# Lecture notes: redesigning a helical minibinder against a HicB-like antitoxin

The target is a HicB-like antitoxin domain from a bacterial toxin-antitoxin system, a family whose members typically neutralize a partner toxin, HicA. The binder is a 73-residue minibinder.

Target sequence: MKYKVFVDDNFHYMDESPRYKLGEFKTLEKAINACKKIVDEFLLENYKPGMTSSELTSQYVLYGEDPFIIGADERIPFFTRDYTSLKAEEICQSV
Baseline at the start: QKHYTREQQERIEVMYPRREKAFLKKVRAAYEEEVRRTGRDSEEQREEYFDRAMQIFDKTFWRRIERMFENEQ

The predicted pose of the binder on its target:
Amino acid sequence: MKYKVFVDDNFHYMDESPRYKLGEFKTLEKAINACKKIVDEFLLENYKPGMTSSELTSQYVLYGEDPFIIGADERIPFFTRDYTSLKAEEICQSV
Amino acid sequence: QKHYTREQQERIEVMYPRREKAFLKKVRAAYEEEVRRTGRDSEEQREEYFDRAMQIFDKTFWRRIERMFENEQ
Repeated sequence: MKYKVFVDDNFHYMDESPRYKLGEFKTLEKAINACKKIVDEFLLENYKPGMTSSELTSQYVLYGEDPFIIGADERIPFFTRDYTSLKAEEICQSV
Repeated sequence: QKHYTREQQERIEVMYPRREKAFLKKVRAAYEEEVRRTGRDSEEQREEYFDRAMQIFDKTFWRRIERMFENEQ
């Protein structure tokens, strides 16, 4: 069974959503890792020393992208917003 | 280093201003909330806030373009 990853963004309101297909994956683990990579890249590119994890998370929520998984008949147990908070804490603590 | 086709470049030229417009609406609302929270609102602080936001937009826009076009091939 294939898992498909699509990407919305968090700030489009008045246009057609430029949702795009990121790819297709054989396993849920690979699909989840593809979503995490999008989040990681945003957070790492926009982190500045001295930011709190709350500030970094807020930037993603306001200005980031929203990857999500489709491809099983069941619910997918991955939530981009929960991962974002955890990753932001990790980044801010690793300085 | 990246070469976009003419069709891809035309798509970029349409997408950038539309996404920038939507992004700036969000930045304006976020700035107003920041002013409420901190009590600080000067022309210099507003300019710095928007300049930082536009740097985020630019990086995110080009990263998205790379992902979109790589996966269309």

The site on the target combines three surfaces. Loops supply D9, N10, F11, P18, K48 and E65; a strand supplies Y20, K21 and L22; helices supply I38, E41, F42, E45, N46, Q59, L62 and Y63. It is therefore a mix of greasy, aromatic patches and acidic side chains. The binder answers with two helices. On helix 1, R19 pairs with target D9, while F23, K26 and V27 lie over target F11, L62 and Y63. On helix 2, I56 sits among target F42, N46, Q59 and Y63, and R63, R64 and R67 face the target's acids.

Structures and binding changes alike are computed here; no experiment has confirmed them. Mutations are always in the binder, and each mutant is compared with the baseline, the best design so far.

1. R28E + Q55E. Binder R28, on helix 1, has no lasting contact with the target. Q55, on helix 2, only grazes target K48. The R28E + Q55E mutant is predicted to bind the target better, and it becomes the baseline. E55 now forms a salt bridge with target K48, while E28 still touches nothing. Opposite charges meeting at K48 probably help, though the two mutations are not separated.

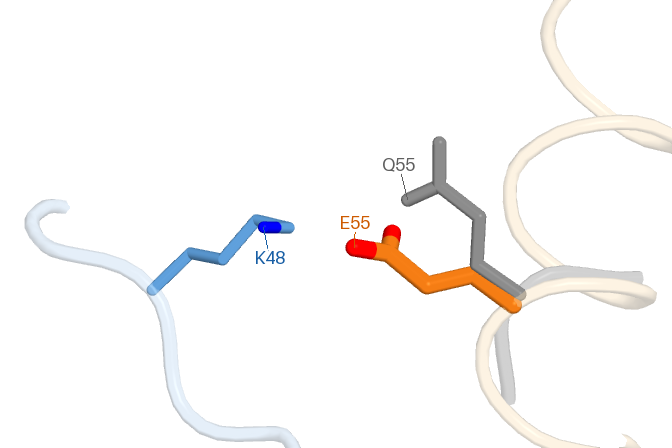
Close-up of Q55E, with the old side chain gray, the new one orange and target K48 blue. These views use one predicted model apiece and draw its polar contacts as dashes; the discussion ignores those that don't recur across predictions.

2. F23Y + V27A + E55P. On helix 1, F23 lies against target F11 and Y63, and V27 against Y63. On helix 2, E55 holds its salt bridge with target K48. Following F23Y + V27A + E55P, the complex is predicted to be less stable, so the baseline stays. Y23 and A27 keep their neighbors, but P55 loses K48, and nearby R52 loses its own contacts with K48 and the backbone of N46. Proline fits poorly inside a helix, which may be part of the cause.

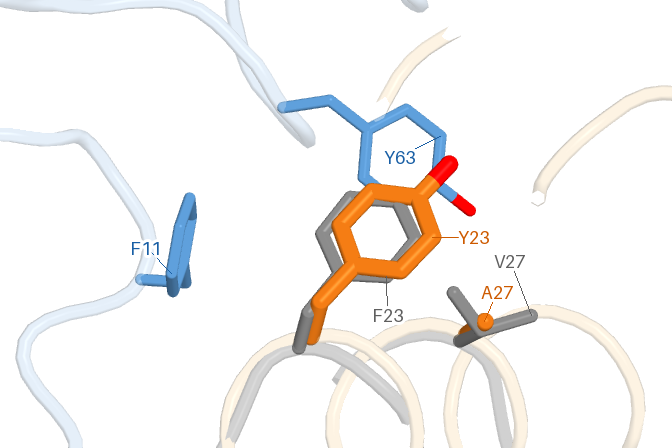
Close-up of F23Y and V27A beside target F11 and Y63.

3. R52M + K59P + M68D. All three positions are on helix 2. R52 hydrogen-bonds to target Q59 and the backbone of N46, and lies along K48 despite the like charge. K59 hydrogen-bonds to the backbone of target E45, and M68 rests on target Y20. Quick pass on R52M + K59P + M68D: it is predicted to hurt binding badly, and the baseline stays. The modelled pose is too uncertain for new contacts to be read. A proline within the helix is one plausible culprit among three.

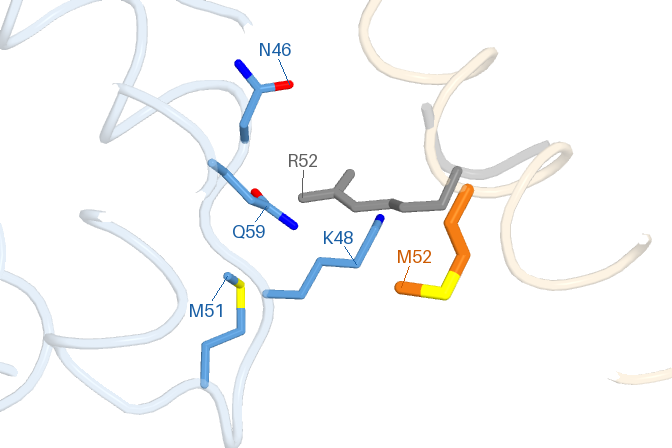
Close-up of R52M, laid onto the earlier design's pose, with target N46, K48, M51 and Q59.

4. V27R + Y49F. V27 packs against target Y63 from helix 1; Y49, on helix 2, just brushes the same tyrosine. Computed V27R + Y49F vs. the baseline; outcome strongly negative for binding, and the baseline stays. R27 still lies on Y63, but F49 reaches nothing steady. Binder K26 loses target L62, and I56 loses Q59 and Y63. A long, charged side chain probably crowds a spot that held a small, nonpolar one.

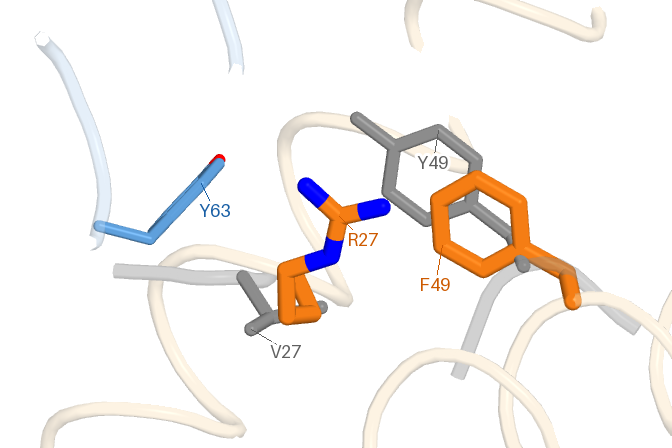
Close-up of V27R and Y49F beside target Y63.

5. K25W + T60H + R67N. K25, on helix 1, has no steady contact. T60, on helix 2, skims target F42, Y63 and E65. R67, further along helix 2, covers target Y20, L22 and I38 and forms salt bridges with E41 and E65. Record for K25W + T60H + R67N. Predicted outcome: a large loss of affinity; the baseline stays. No trustworthy pose emerges, so the new contacts are unknown. Asparagine is uncharged and cannot replace R67's salt bridges, which may account for some of the loss.

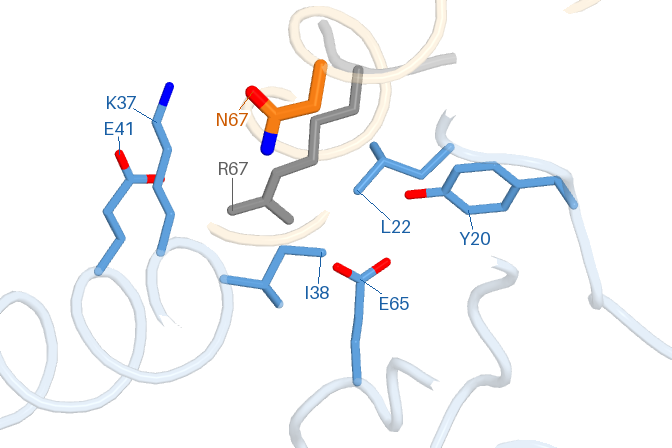
Close-up of R67N, with target Y20, L22, K37, I38, E41 and E65.

6. F23M + I56F + R63K. F23 touches target F11 and Y63; I56 touches F42, N46, Q59 and Y63; R63, on helix 2, bridges to the acids E41 and E45. F23M + I56F + R63K — call: much worse, by prediction, and the baseline stays. M23 keeps F11 but drops Y63, F56 drops F42, and K63 hardly reaches E45. Some small contacts appear elsewhere, while V27 loses Y63 and R52 loses K48 and the N46 backbone. Lysine is still positive, so lost charge is not the explanation; the larger ring at 56 may fit poorly.

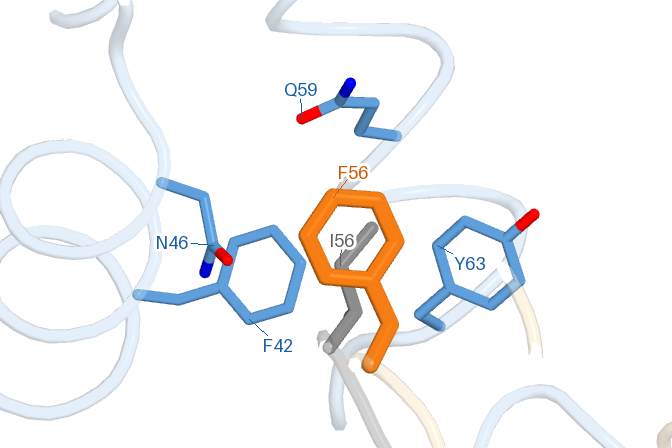
Close-up of I56F among target F42, N46, Q59 and Y63.

7. R19L + R64M. R19, on helix 1, forms a salt bridge with target D9 and lies on F11. R64, on helix 2, forms one with target E65, hydrogen-bonds to the backbone of P18 and packs against Y20. The R19L + R64M mutant is predicted to bind the target worse, and the baseline stays. L19 gathers F11, H12 and P18, and M64 keeps Y20. Both salt bridges vanish, though, and neutral side chains cannot restore them, a likely cost.

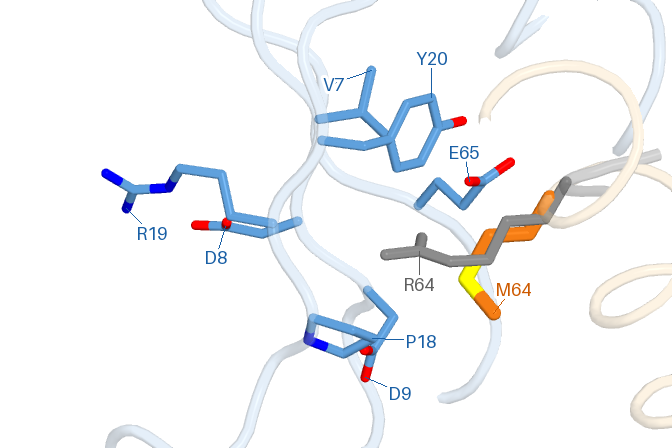
Close-up of R64M, with target V7, D8, D9, P18, R19, Y20 and E65.

8. V27A. This single mutation trims the helix 1 side chain that packs on target Y63. Following V27A, the complex is predicted to be about equally stable, and the baseline keeps its valine. A27 still rests on Y63. A small nonpolar residue seems to be enough here.

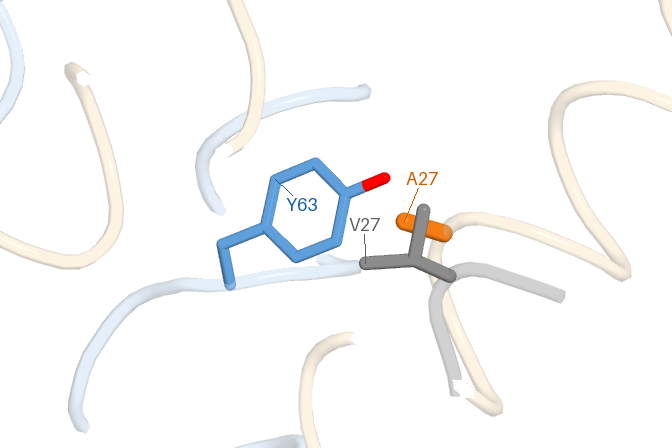
Close-up of V27A beside target Y63.

9. V27A + K59N + M68I. V27 packs on target Y63, K59 hydrogen-bonds to the backbone of E45, and M68 covers Y20. Quick pass on V27A + K59N + M68I: it is predicted to help binding, and all three mutations enter the baseline. N59 now hydrogen-bonds to target N46, I68 stays on Y20, and A30 gains L62. On the debit side, N71 loses its hydrogen bond to the backbone of L22. Since V27A alone looks neutral, the gain probably comes from K59N, M68I or the combination.

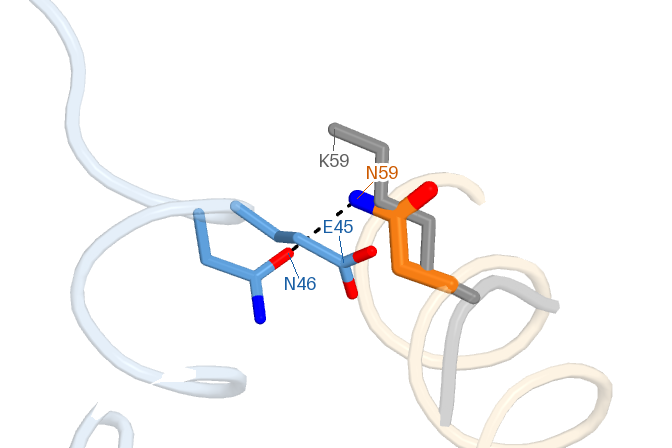
Close-up of K59N beside target E45 and N46.

10. R19Y + R67G. R19 holds target D9 and F11; R67 spans Y20, L22 and I38 and bridges to E41 and E65. Computed R19Y + R67G vs. the baseline; outcome strongly negative for binding, and the baseline stays. Y19 finds F11 and Y13, but G67 only skims Y20. Glycine has no side chain to carry either the packing or the charge, which probably matters, though R19Y may contribute.

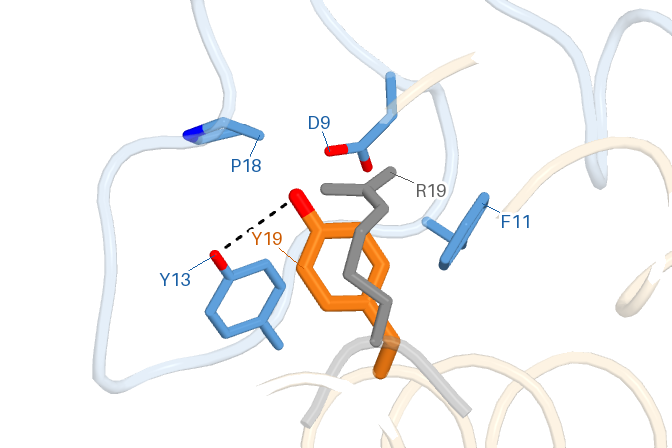
Close-up of R19Y, with target D9, F11, Y13 and P18.

11. R19S + I56L + N71A. R19 pairs with target D9, and I56 fills the space among F42, N46, Q59 and Y63. N71, near the end of helix 2, now hydrogen-bonds to the backbone of K21. Record for R19S + I56L + N71A. Predicted outcome: loss of affinity; the baseline stays. S19 has only light contact with F11 and Y13, L56 gives up F42, and A71 merely brushes K21 and L22. Serine cannot form the salt bridge to D9, but this mutant cannot say which change costs most.

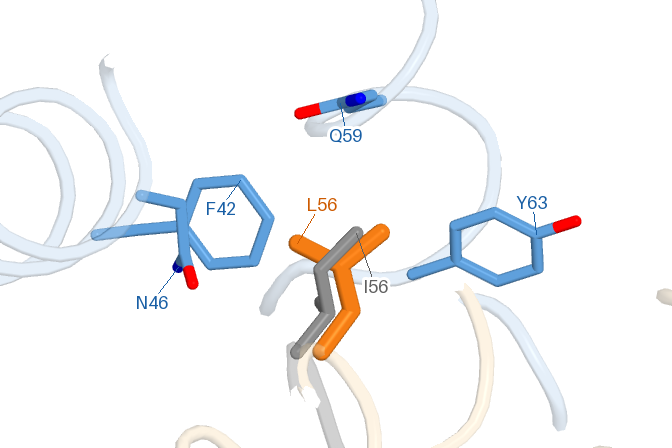
Close-up of I56L among target F42, N46, Q59 and Y63.

12. R52I + R67M. R52 hydrogen-bonds to target Q59 and the N46 backbone; R67 combines greasy contacts with salt bridges to E41 and E65. R52I + R67M — call: much worse, by prediction, and the baseline stays. The whole pose shifts. I52 touches nothing steady, M67 keeps L22 and I38 and adds K37, and R19 loses D9. Two charged side chains become neutral ones beside polar and acidic partners, a plausible cause.

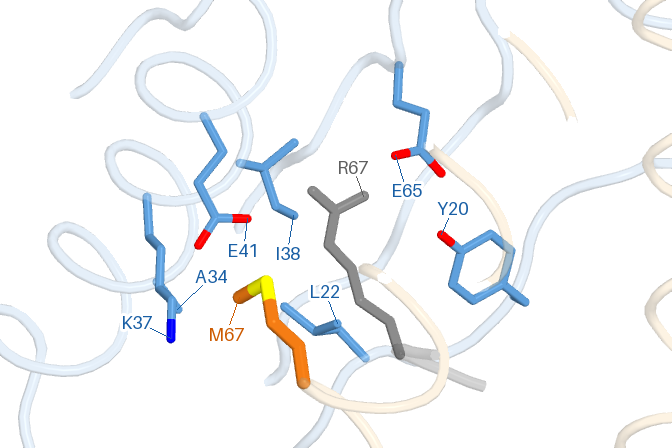
Close-up of R67M, with target Y20, L22, A34, K37, I38, E41 and E65.

13. I56L. I56 is tested alone, in its place among target F42, N46, Q59 and Y63. The I56L mutant is predicted to bind the target much worse, and the baseline stays. L56 retains N46, Q59 and Y63 but loses F42. On helix 1, A27 lets go of Y63 and A30 of L62. Leucine matches isoleucine in size and polarity, so side-chain shape is the likely issue.

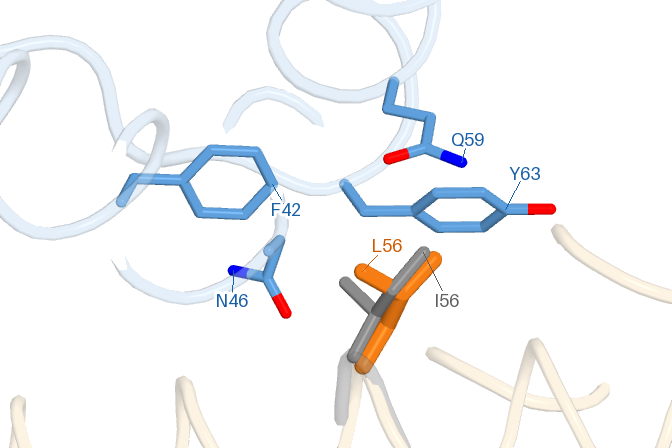
Close-up of I56L, tested alone, among target F42, N46, Q59 and Y63.

14. R37K. R37, at the far end of helix 1, has no steady contact with the target. Following R37K, the complex is predicted to be about equally stable, and the baseline stays. K37 makes no contact either. The positive charge is kept, away from the interface, so little change is unsurprising.

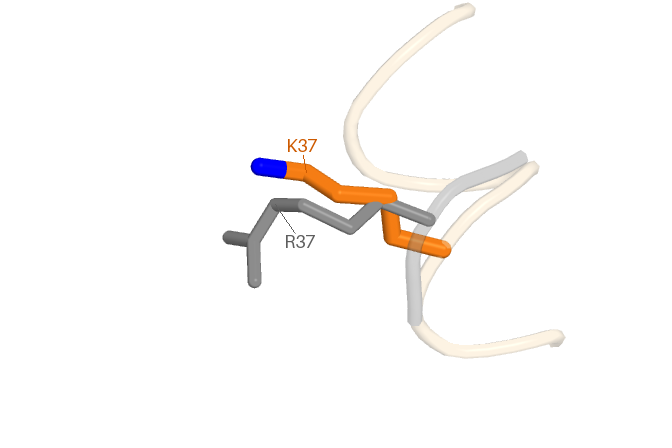
Close-up of R37K, with no target residue near enough to be drawn.

15. N71A. N71 hydrogen-bonds to the backbone of target K21. Quick pass on N71A: it is predicted to help binding, and the mutation joins the baseline. A71 gives up that hydrogen bond and packs on target L22, while R64 gains contact with E65. A small nonpolar side chain probably suits the leucine better than a polar one does.

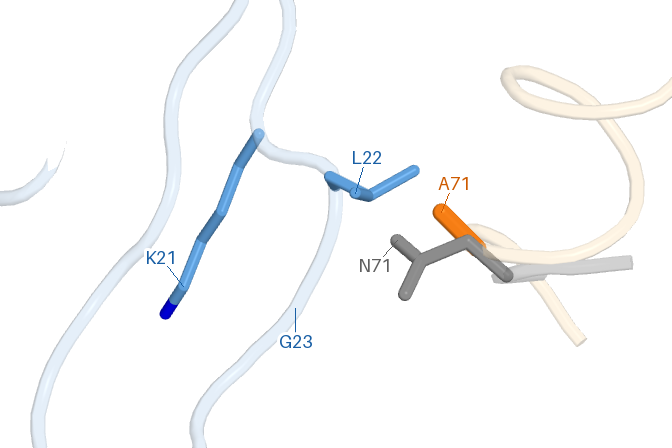
Close-up of N71A beside target K21, L22 and G23.

16. R19S + E48A + I56L. R19 holds target D9 and F11, E48 on helix 2 touches nothing steadily, and I56 sits among F42, N46, Q59 and Y63. Computed R19S + E48A + I56L vs. the baseline; outcome negative for binding, and the baseline stays. S19 only grazes F11, and L56 again lacks F42. T60 and F57 pick up F11, without rescuing the prediction. I56L is harmful alone, so it probably contributes here.

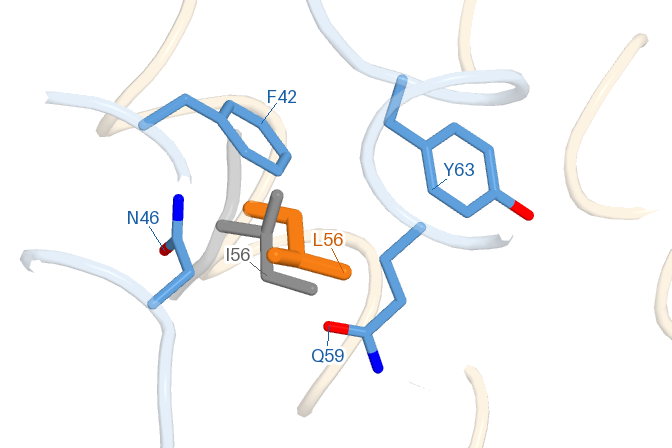
Close-up of I56L, here alongside R19S and E48A, among target F42, N46, Q59 and Y63.

17. R19S + F23A. R19 bridges to target D9 and lies on F11; F23 packs on F11 and Y63. Record for R19S + F23A. Predicted outcome: no real change in affinity; the baseline stays. S19 and A23 both remain on F11, while A53 takes up Y63 and F57 and T60 reach F11. Against that, the D9 and K48 salt bridges disappear. New contacts may offset the lost ones, but the contacts alone do not settle why.

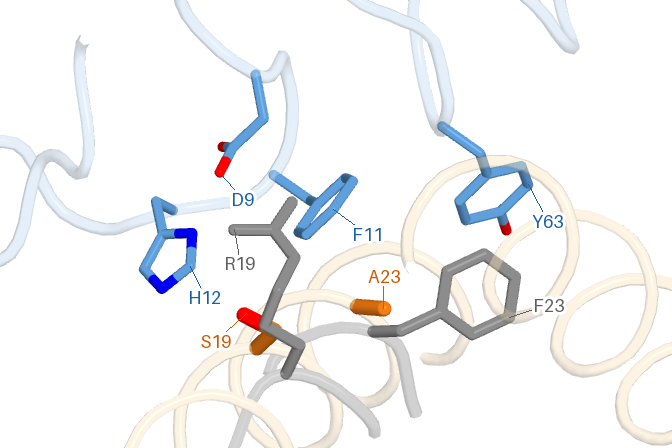
Close-up of R19S and F23A, with target D9, F11, H12 and Y63.

The best design overall is the mutant from paragraph 15. It carries V27A, R28E, Q55E, K59N, M68I and N71A, and is predicted to bind far better than the starting design.

Final sequence: QKHYTREQQERIEVMYPRREKAFLKKAEAAYEEEVRRTGRDSEEQREEYFDRAMEIFDNTFWRRIERIFEAEQ

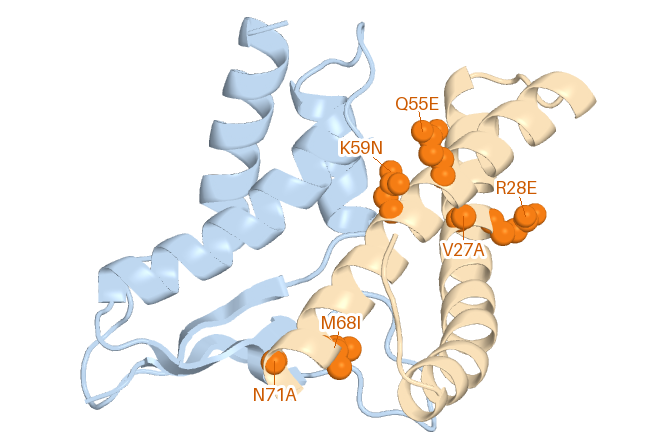
The whole final complex, target pale blue and binder pale orange, with side chains that differ from the start as orange spheres.

What does this target want from a binder? The predictions favor helix 2 as the main carrier of the interface. Position 56 gives the clearest lesson: keep isoleucine among target F42, N46, Q59 and Y63, since leucine alone is costly and phenylalanine appears in a poor mutant.

At 67, arginine suits a site that is both greasy and acidic. Asparagine, glycine and methionine all accompany large predicted losses, though always with other mutations. Arginine also looks worth keeping at 52, 63 and 64, on similarly shared evidence. At 55, glutamate suits target K48, and proline is best avoided there and at 59, where asparagine appears in a better mutant.

Near target Y20 and L22, the predictions favor nonpolar side chains: isoleucine at 68, tentatively, and alanine at 71, tested alone. On helix 1, position 27 needs only something small and nonpolar against target Y63; arginine there accompanies a large loss. R19 and F23 make sensible contacts with D9, F11 and Y63, yet replacing both together looks neutral, so neither is proven essential. Position 37, away from the interface, tolerates a like-charged swap.